Reshaping a nanobody against a Staphylococcus DUF1798 protein

The target is a DUF1798 domain-containing protein from Staphylococcus.

Target sequence: MDTMLINDLINELHTIEDRYNIVKNSETNYDFYEVVYPYSQAIDTKLENLIKLKPQIIQLSYMNANKFDLLIKSYKELSVDCHFYRTSKKLFNEKLKAVNYDLNYIYQTIEG

Starting nanobody, numbered sequentially along its chain like the target: QVQLVESGGGLVQAGGSLRLSCAVSGRTSSIASFGWFRQAPGKEREFVAGILRAPDLTYVADSAKGRFTISRDNAKNSVYLQMDSLKPEDTALYYCAASNTLNLKELAPPENYKYWGQGTQVTVSS

Every structure and outcome here is a computer prediction, and nothing has been measured in a laboratory.

Were the binder to carry Ala32Tyr and Asn103Ser, how would it fare against the starting design, our first baseline? Likely far worse. The binder's Ala32, in CDR1, only grazes target Ile22 and Ser26, and its Asn103, in CDR3, grazes target Asp31. The variant cannot be placed reliably on the target. Tyrosine may be too bulky here, but either substitution could be responsible, and neither is kept.

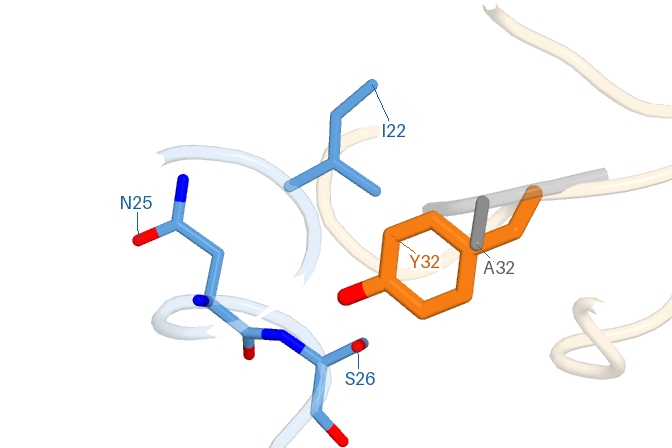
Ala32Tyr near target Ile22, Asn25 and Ser26, with the old side chain gray, the new one orange and target residues blue. Only one of the repeated predictions is pictured each time, with dashes for its possible hydrogen bonds; the text follows the consensus of the predictions, so the two can differ.

Is the Ser29His variant likely to gain or lose affinity? Probably neither, so the baseline stays. Serine and histidine at this CDR1 position both rest against target Asn25, and the larger ring finds no additional partner.

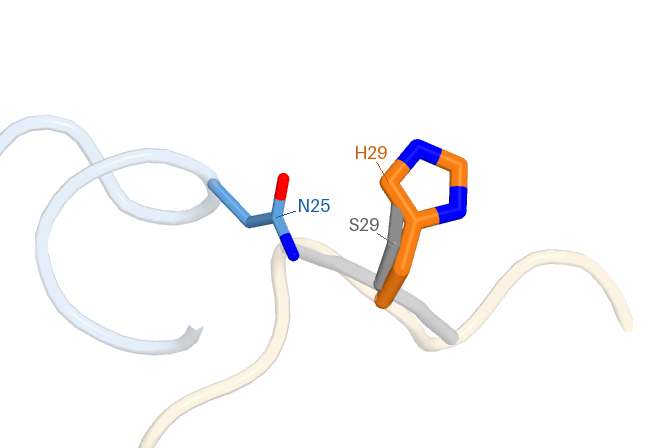
Ser29His beside target Asn25.

What do Leu52Ser and Leu102Ile do to predicted affinity? They lower it and are dropped. The binder's Leu52, in CDR2, brushes target Val35, while its Leu102, in CDR3, nestles among target Ile22, Val23, Thr28, Asn29 and Tyr30. No dependable pose emerges for the variant. Isoleucine branches closer to the backbone and may fit that site poorly, though the serine could also contribute.

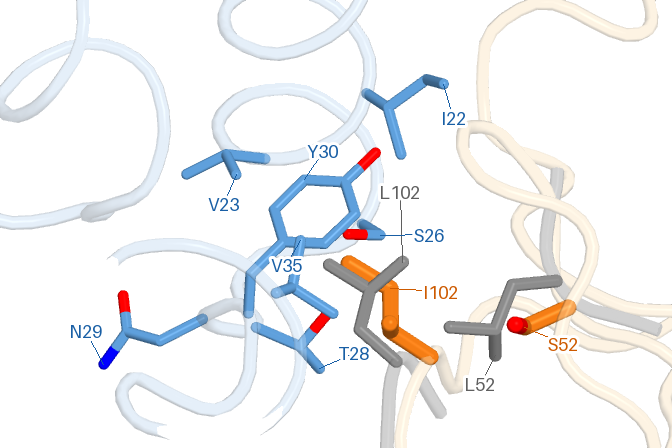
Leu102Ile and Leu52Ser with target Ile22, Val23, Tyr30 and Val35.

Should a binder with Ala32Val and Leu102Gln be expected to bind better or worse than the baseline? Worse, by the prediction, and its position on the target is uncertain. Glutamine puts a polar amide where leucine meets target Ile22, Val23 and Tyr30, while valine adds bulk near target Ile22 and Ser26. Either could explain the loss, and the baseline stands.

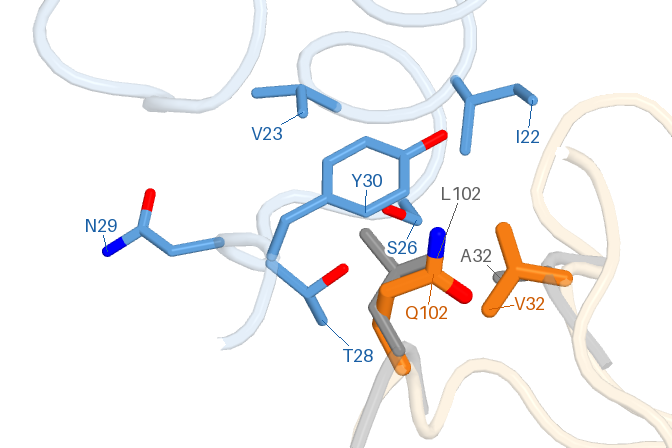
Leu102Gln and Ala32Val with target Ile22, Val23, Ser26 and Tyr30.

How would the binder fare with Thr101Asn and Pro109Lys? Likely far worse than the baseline, so both are set aside. Neither original CDR3 residue keeps a lasting contact with the target, and the variant has no trustworthy pose, so contacts do not explain the result. A change in loop shape is one possibility.

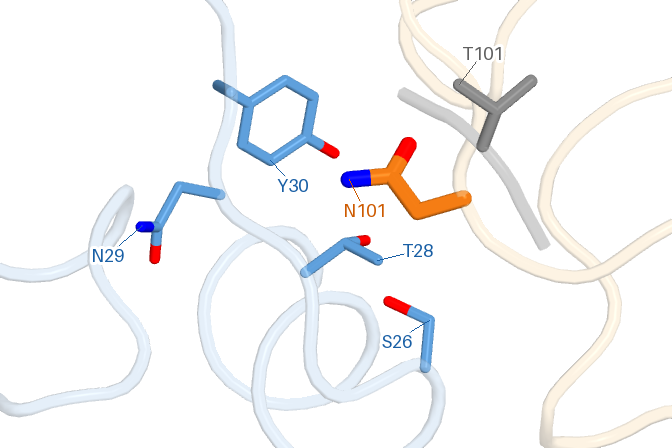
Thr101Asn, with the variant laid onto the earlier pose, near target Ser26, Thr28, Asn29 and Tyr30.

Is affinity likely to rise or fall with Ala32Leu and Arg53Tyr? It is predicted to fall sharply, and the baseline holds. The binder's Arg53, in CDR2, lies against target Ile22, which its Ala32 also skims. The variant's placement is unresolved. A larger aliphatic group and a rigid ring may crowd this part of the target helix, but their effects cannot be separated.

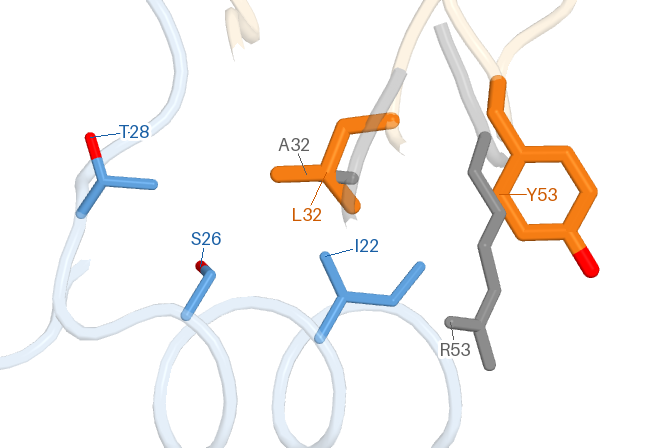
Ala32Leu and Arg53Tyr near target Ile22, Ser26 and Thr28.

What do Ala54Leu and Lys105His do to the binder's modelled affinity? They raise it greatly, and this variant becomes the baseline. In CDR2, Leu54 keeps alanine's backbone hydrogen bond to target Tyr30 and adds packing against target Asp18, Arg19 and Ile22. Leucine plausibly suits this helix face because even its charged residues offer nonpolar stems. In CDR3, Lys105 has no regular partner, whereas His105 hydrogen bonds to target Glu34. Both substitutions add contacts, so the credit belongs to the pair.

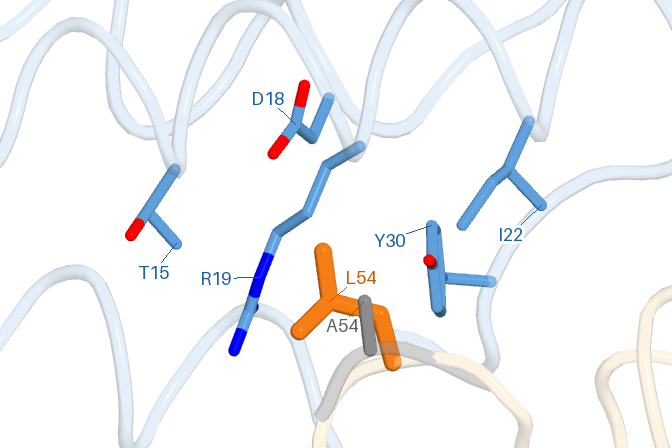
Ala54Leu with target Thr15, Asp18, Arg19, Ile22 and Tyr30.

Should the variant with Leu52Glu and Leu104Phe bind better or worse than this baseline? It is predicted to bind far worse and is discarded. The binder's position 52 loses its light touch on target Val35, and position 104 moves from target Glu34 to Thr28 as the whole pose shifts. New contacts appear, including a salt bridge from binder Arg53 to target Asp18, but binder Ser29, Arg53 and Pro55 come away from target Asn25, Ile22 and Arg19, respectively. An attractive new salt bridge need not mean a better interface.

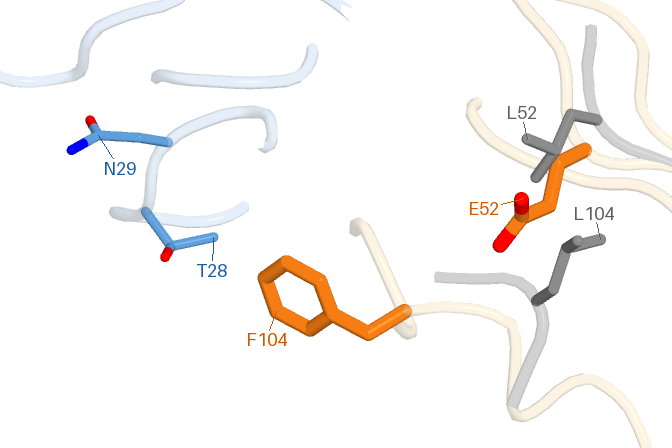
Leu104Phe and Leu52Glu, with the old binder laid onto the new pose, near target Thr28 and Asn29.

Were the binder to carry Ser30Asp and Pro55Asp, how would it compare? Likely far worse, with no convincing pose, so the baseline is unchanged. The binder's Ser30, in CDR1, skims target Asn25 and Ser26, and its Pro55, in CDR2, sits against target Arg19 and Val35. Losing proline's rigid, nonpolar ring may matter, as may adding negative charge near a target surface bearing Asp18, Asp31 and Glu34.

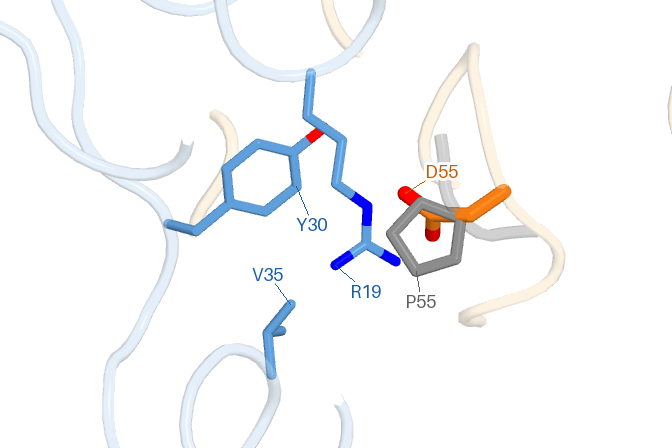
Pro55Asp with target Arg19, Tyr30 and Val35.

Is the Asn103Lys variant likely to gain or lose affinity? Likely to gain, and it becomes the baseline. Going into this step, the binder's Asn103 has no persistent contact. Lysine reaches the backbone of target Asn29 with a hydrogen bond and lies along target Asp31, where its positive charge is probably welcome. The backbones of binder Leu104 and His105 also gain hydrogen bonds to target Glu34, although binder Asn100 loses its backbone bond to target Thr28.

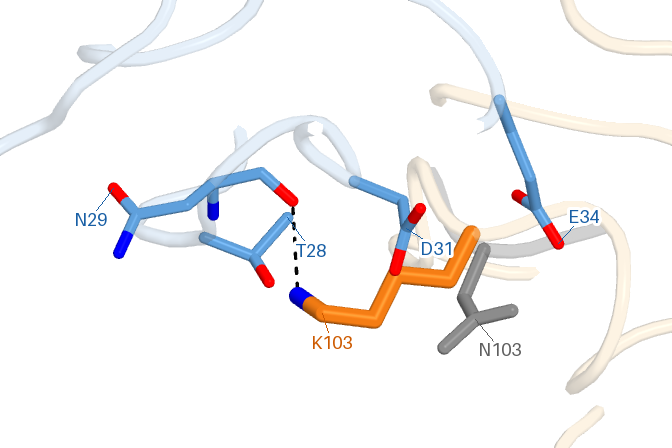
Asn103Lys with target Thr28, Asn29, Asp31 and Glu34.

What does Ser29Ala do to predicted affinity? Nothing meaningful, and the baseline keeps its serine. Alanine rests against target Asn25 just as serine does, suggesting that the hydroxyl is dispensable. Packing between binder Leu104 and target Glu34 drops out, with no evident cost.

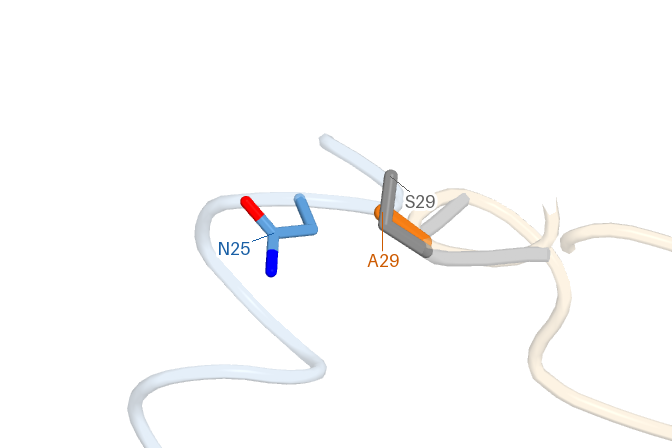
Ser29Ala beside target Asn25.

Should Leu102Trp be expected to weaken or strengthen binding? The prediction is far weaker binding, so leucine stays. The binder's Leu102 fits among target Ile22, Val23, Thr28, Asn29 and Tyr30, whereas the tryptophan variant finds no reliable placement. This step isolates position 102, and suggests that the niche between target helix and loop cannot accommodate a large, flat ring system.

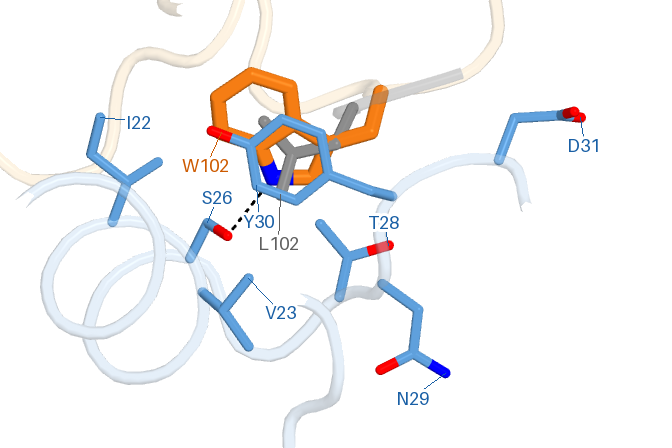
Leu102Trp among target Ile22, Val23, Thr28, Asn29 and Tyr30.

How would the binder fare with Ser29Ala and Ala32Gly together? Likely better, and both enter the baseline. Binder position 29 still meets target Asn25, Gly32 gives up alanine's faint contact with target Ile22 and Ser26, and binder Lys103 gains a hydrogen bond to target Thr28. Because Ser29Ala alone is neutral, glycine probably makes the difference, by itself or in combination. Removing a methyl group may give the loops room to settle.

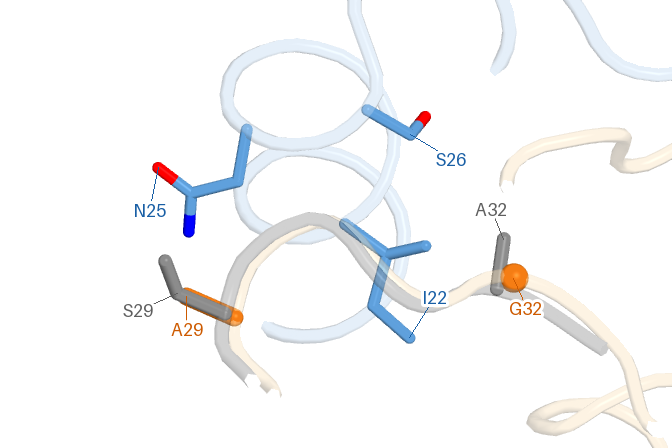
Ser29Ala and Ala32Gly near target Ile22, Asn25 and Ser26.

Is Leu104Phe on its own likely to gain or lose affinity? Likely to lose a great deal, so it is not kept. Phenylalanine still lies against target Glu34, but its backbone hydrogen bond goes to target Asp31 instead of Glu34. Binder His105 loses its backbone bond to target Glu34, and binder Lys103 its bond to target Thr28. The ring seems to pull this stretch of CDR3 out of alignment.

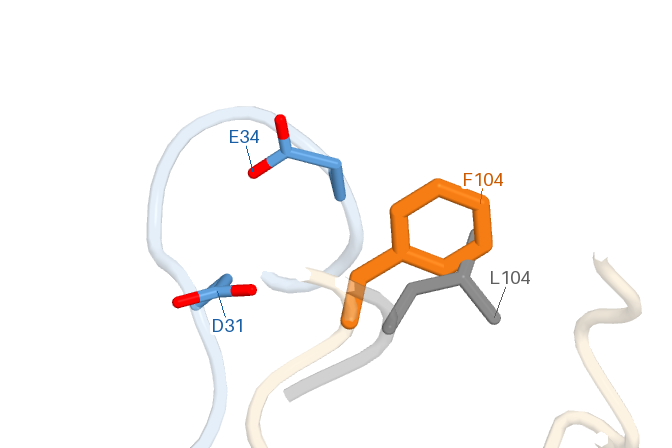
Leu104Phe with target Asp31 and Glu34.

What do Thr101Ser and His105Asn do to computed affinity? They lower it steeply, and the baseline remains. Binder position 101 grazes target Thr28 either way. His105, however, holds target Glu34 through packing and both side-chain and backbone hydrogen bonds, and Asn105 retains none of these. Neighbouring binder residues Lys103 and Leu104 lose contacts too. This points toward the histidine's removal, although the serine is not tested separately.

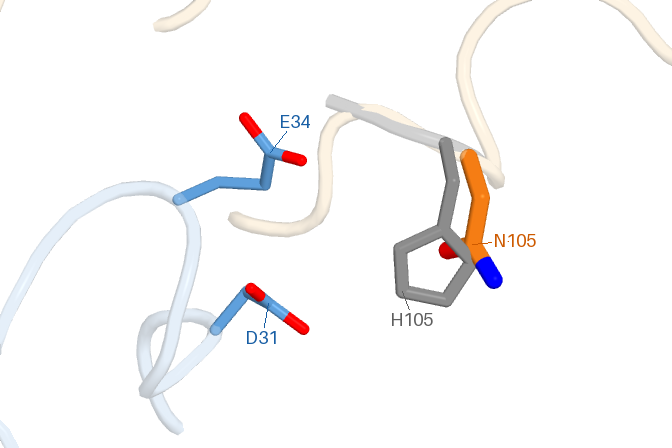
His105Asn with target Asp31 and Glu34.

Should the Leu104Ile variant bind better or worse than the baseline? It is expected to bind worse and is left behind. Isoleucine preserves the packing against target Glu34 but loses the backbone hydrogen bond. The bonds from binder His105 to target Glu34 and from binder Lys103 to target Thr28 also disappear. Since the two isomers are similarly hydrophobic, shape is the likely cause.

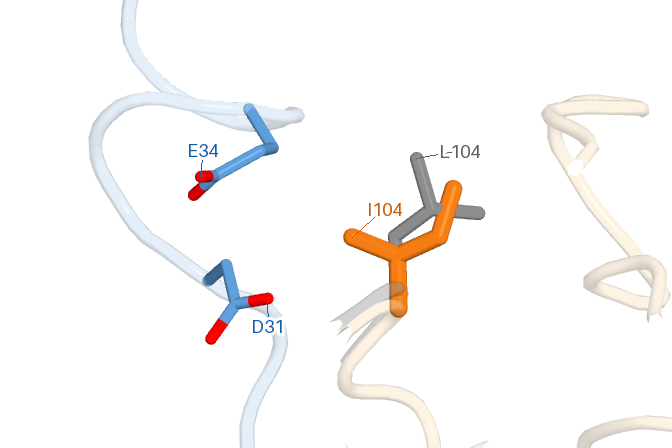
Leu104Ile with target Asp31 and Glu34.

Were the binder to carry Ala29Pro and Leu102Met, how would it do? Likely far worse, and neither is adopted. Proline maintains the contact with target Asn25. Methionine still reaches target Ile22, Thr28 and Tyr30 but misses Val23 and Asn29. Its unbranched chain may fill the niche less completely than leucine, while proline could also strain CDR1.

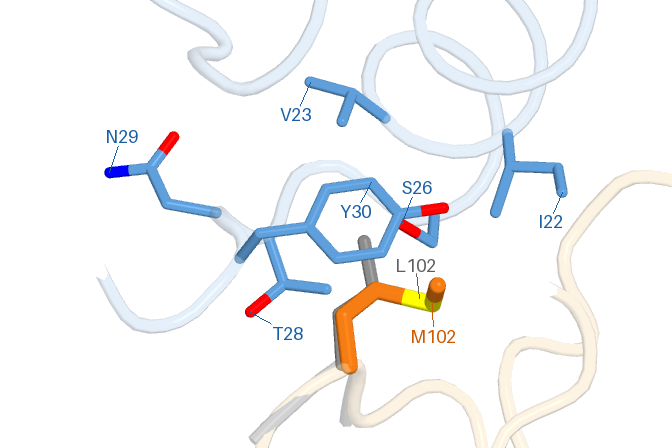
Leu102Met among target Ile22, Val23, Thr28, Asn29 and Tyr30.

Is affinity likely to rise or fall with Leu54Tyr? Likely to fall, so leucine is retained. Tyrosine keeps the packing against target Asp18 and Ile22 and the backbone bond to Tyr30, but trades packing against target Arg19 for a backbone hydrogen bond. Binder Arg53 gains a backbone bond to target Tyr30 while leaving Ile22, and binder Pro55 leaves target Val35. The added hydrogen bonds apparently fail to repay the lost packing.

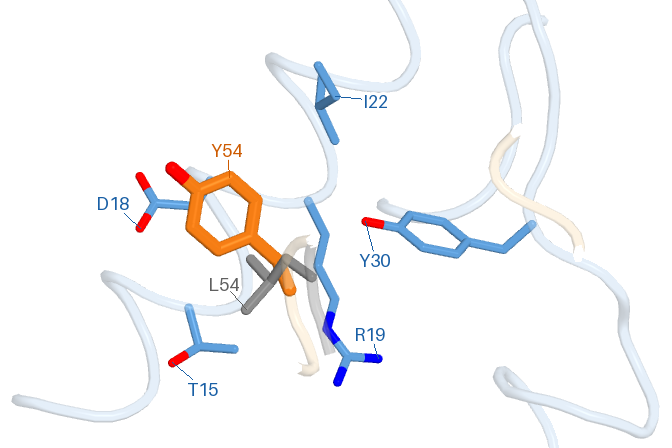
Leu54Tyr with target Thr15, Asp18, Arg19, Ile22 and Tyr30.

The best design overall carries Ser29Ala, Ala32Gly, Ala54Leu, Asn103Lys and Lys105His. Its interface is modelled with confidence, and it is predicted to bind far better than the starting nanobody.

Final sequence: QVQLVESGGGLVQAGGSLRLSCAVSGRTASIGSFGWFRQAPGKEREFVAGILRLPDLTYVADSAKGRFTISRDNAKNSVYLQMDSLKPEDTALYYCAASNTLKLHELAPPENYKYWGQGTQVTVSS

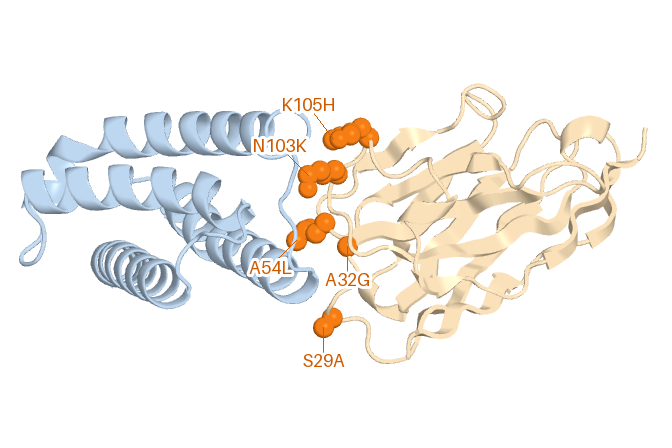
The whole final complex, with the target pale blue, the binder pale orange and side chains that differ from the start as orange spheres.

Against this target, the predictions favor well-fitted aliphatic side chains around target Ile22. The binder's Leu102 occupies the niche between helix and loop, and its Leu54 covers target Asp18, Arg19 and Ile22, flanked by binder Arg53 and Pro55. Along the target stretch from Thr28 to Glu34, they favor the hydrogen bonds made by binder Lys103, Leu104 and His105: a long, positive side chain, a leucine that appears to position the backbone, and a ring that bonds to target Glu34. In CDR1, glycine is favored at position 32, while position 29 tolerates serine, alanine or histidine.

The predictions argue against the aromatic replacements tried at binder positions 54, 102 and 104, and even against isoleucine at 104. Other replacements for Leu102, larger residues at 32, acidic residues at 30, 52 or 55, and asparagine at 105 also look best avoided, though that evidence comes only from paired substitutions.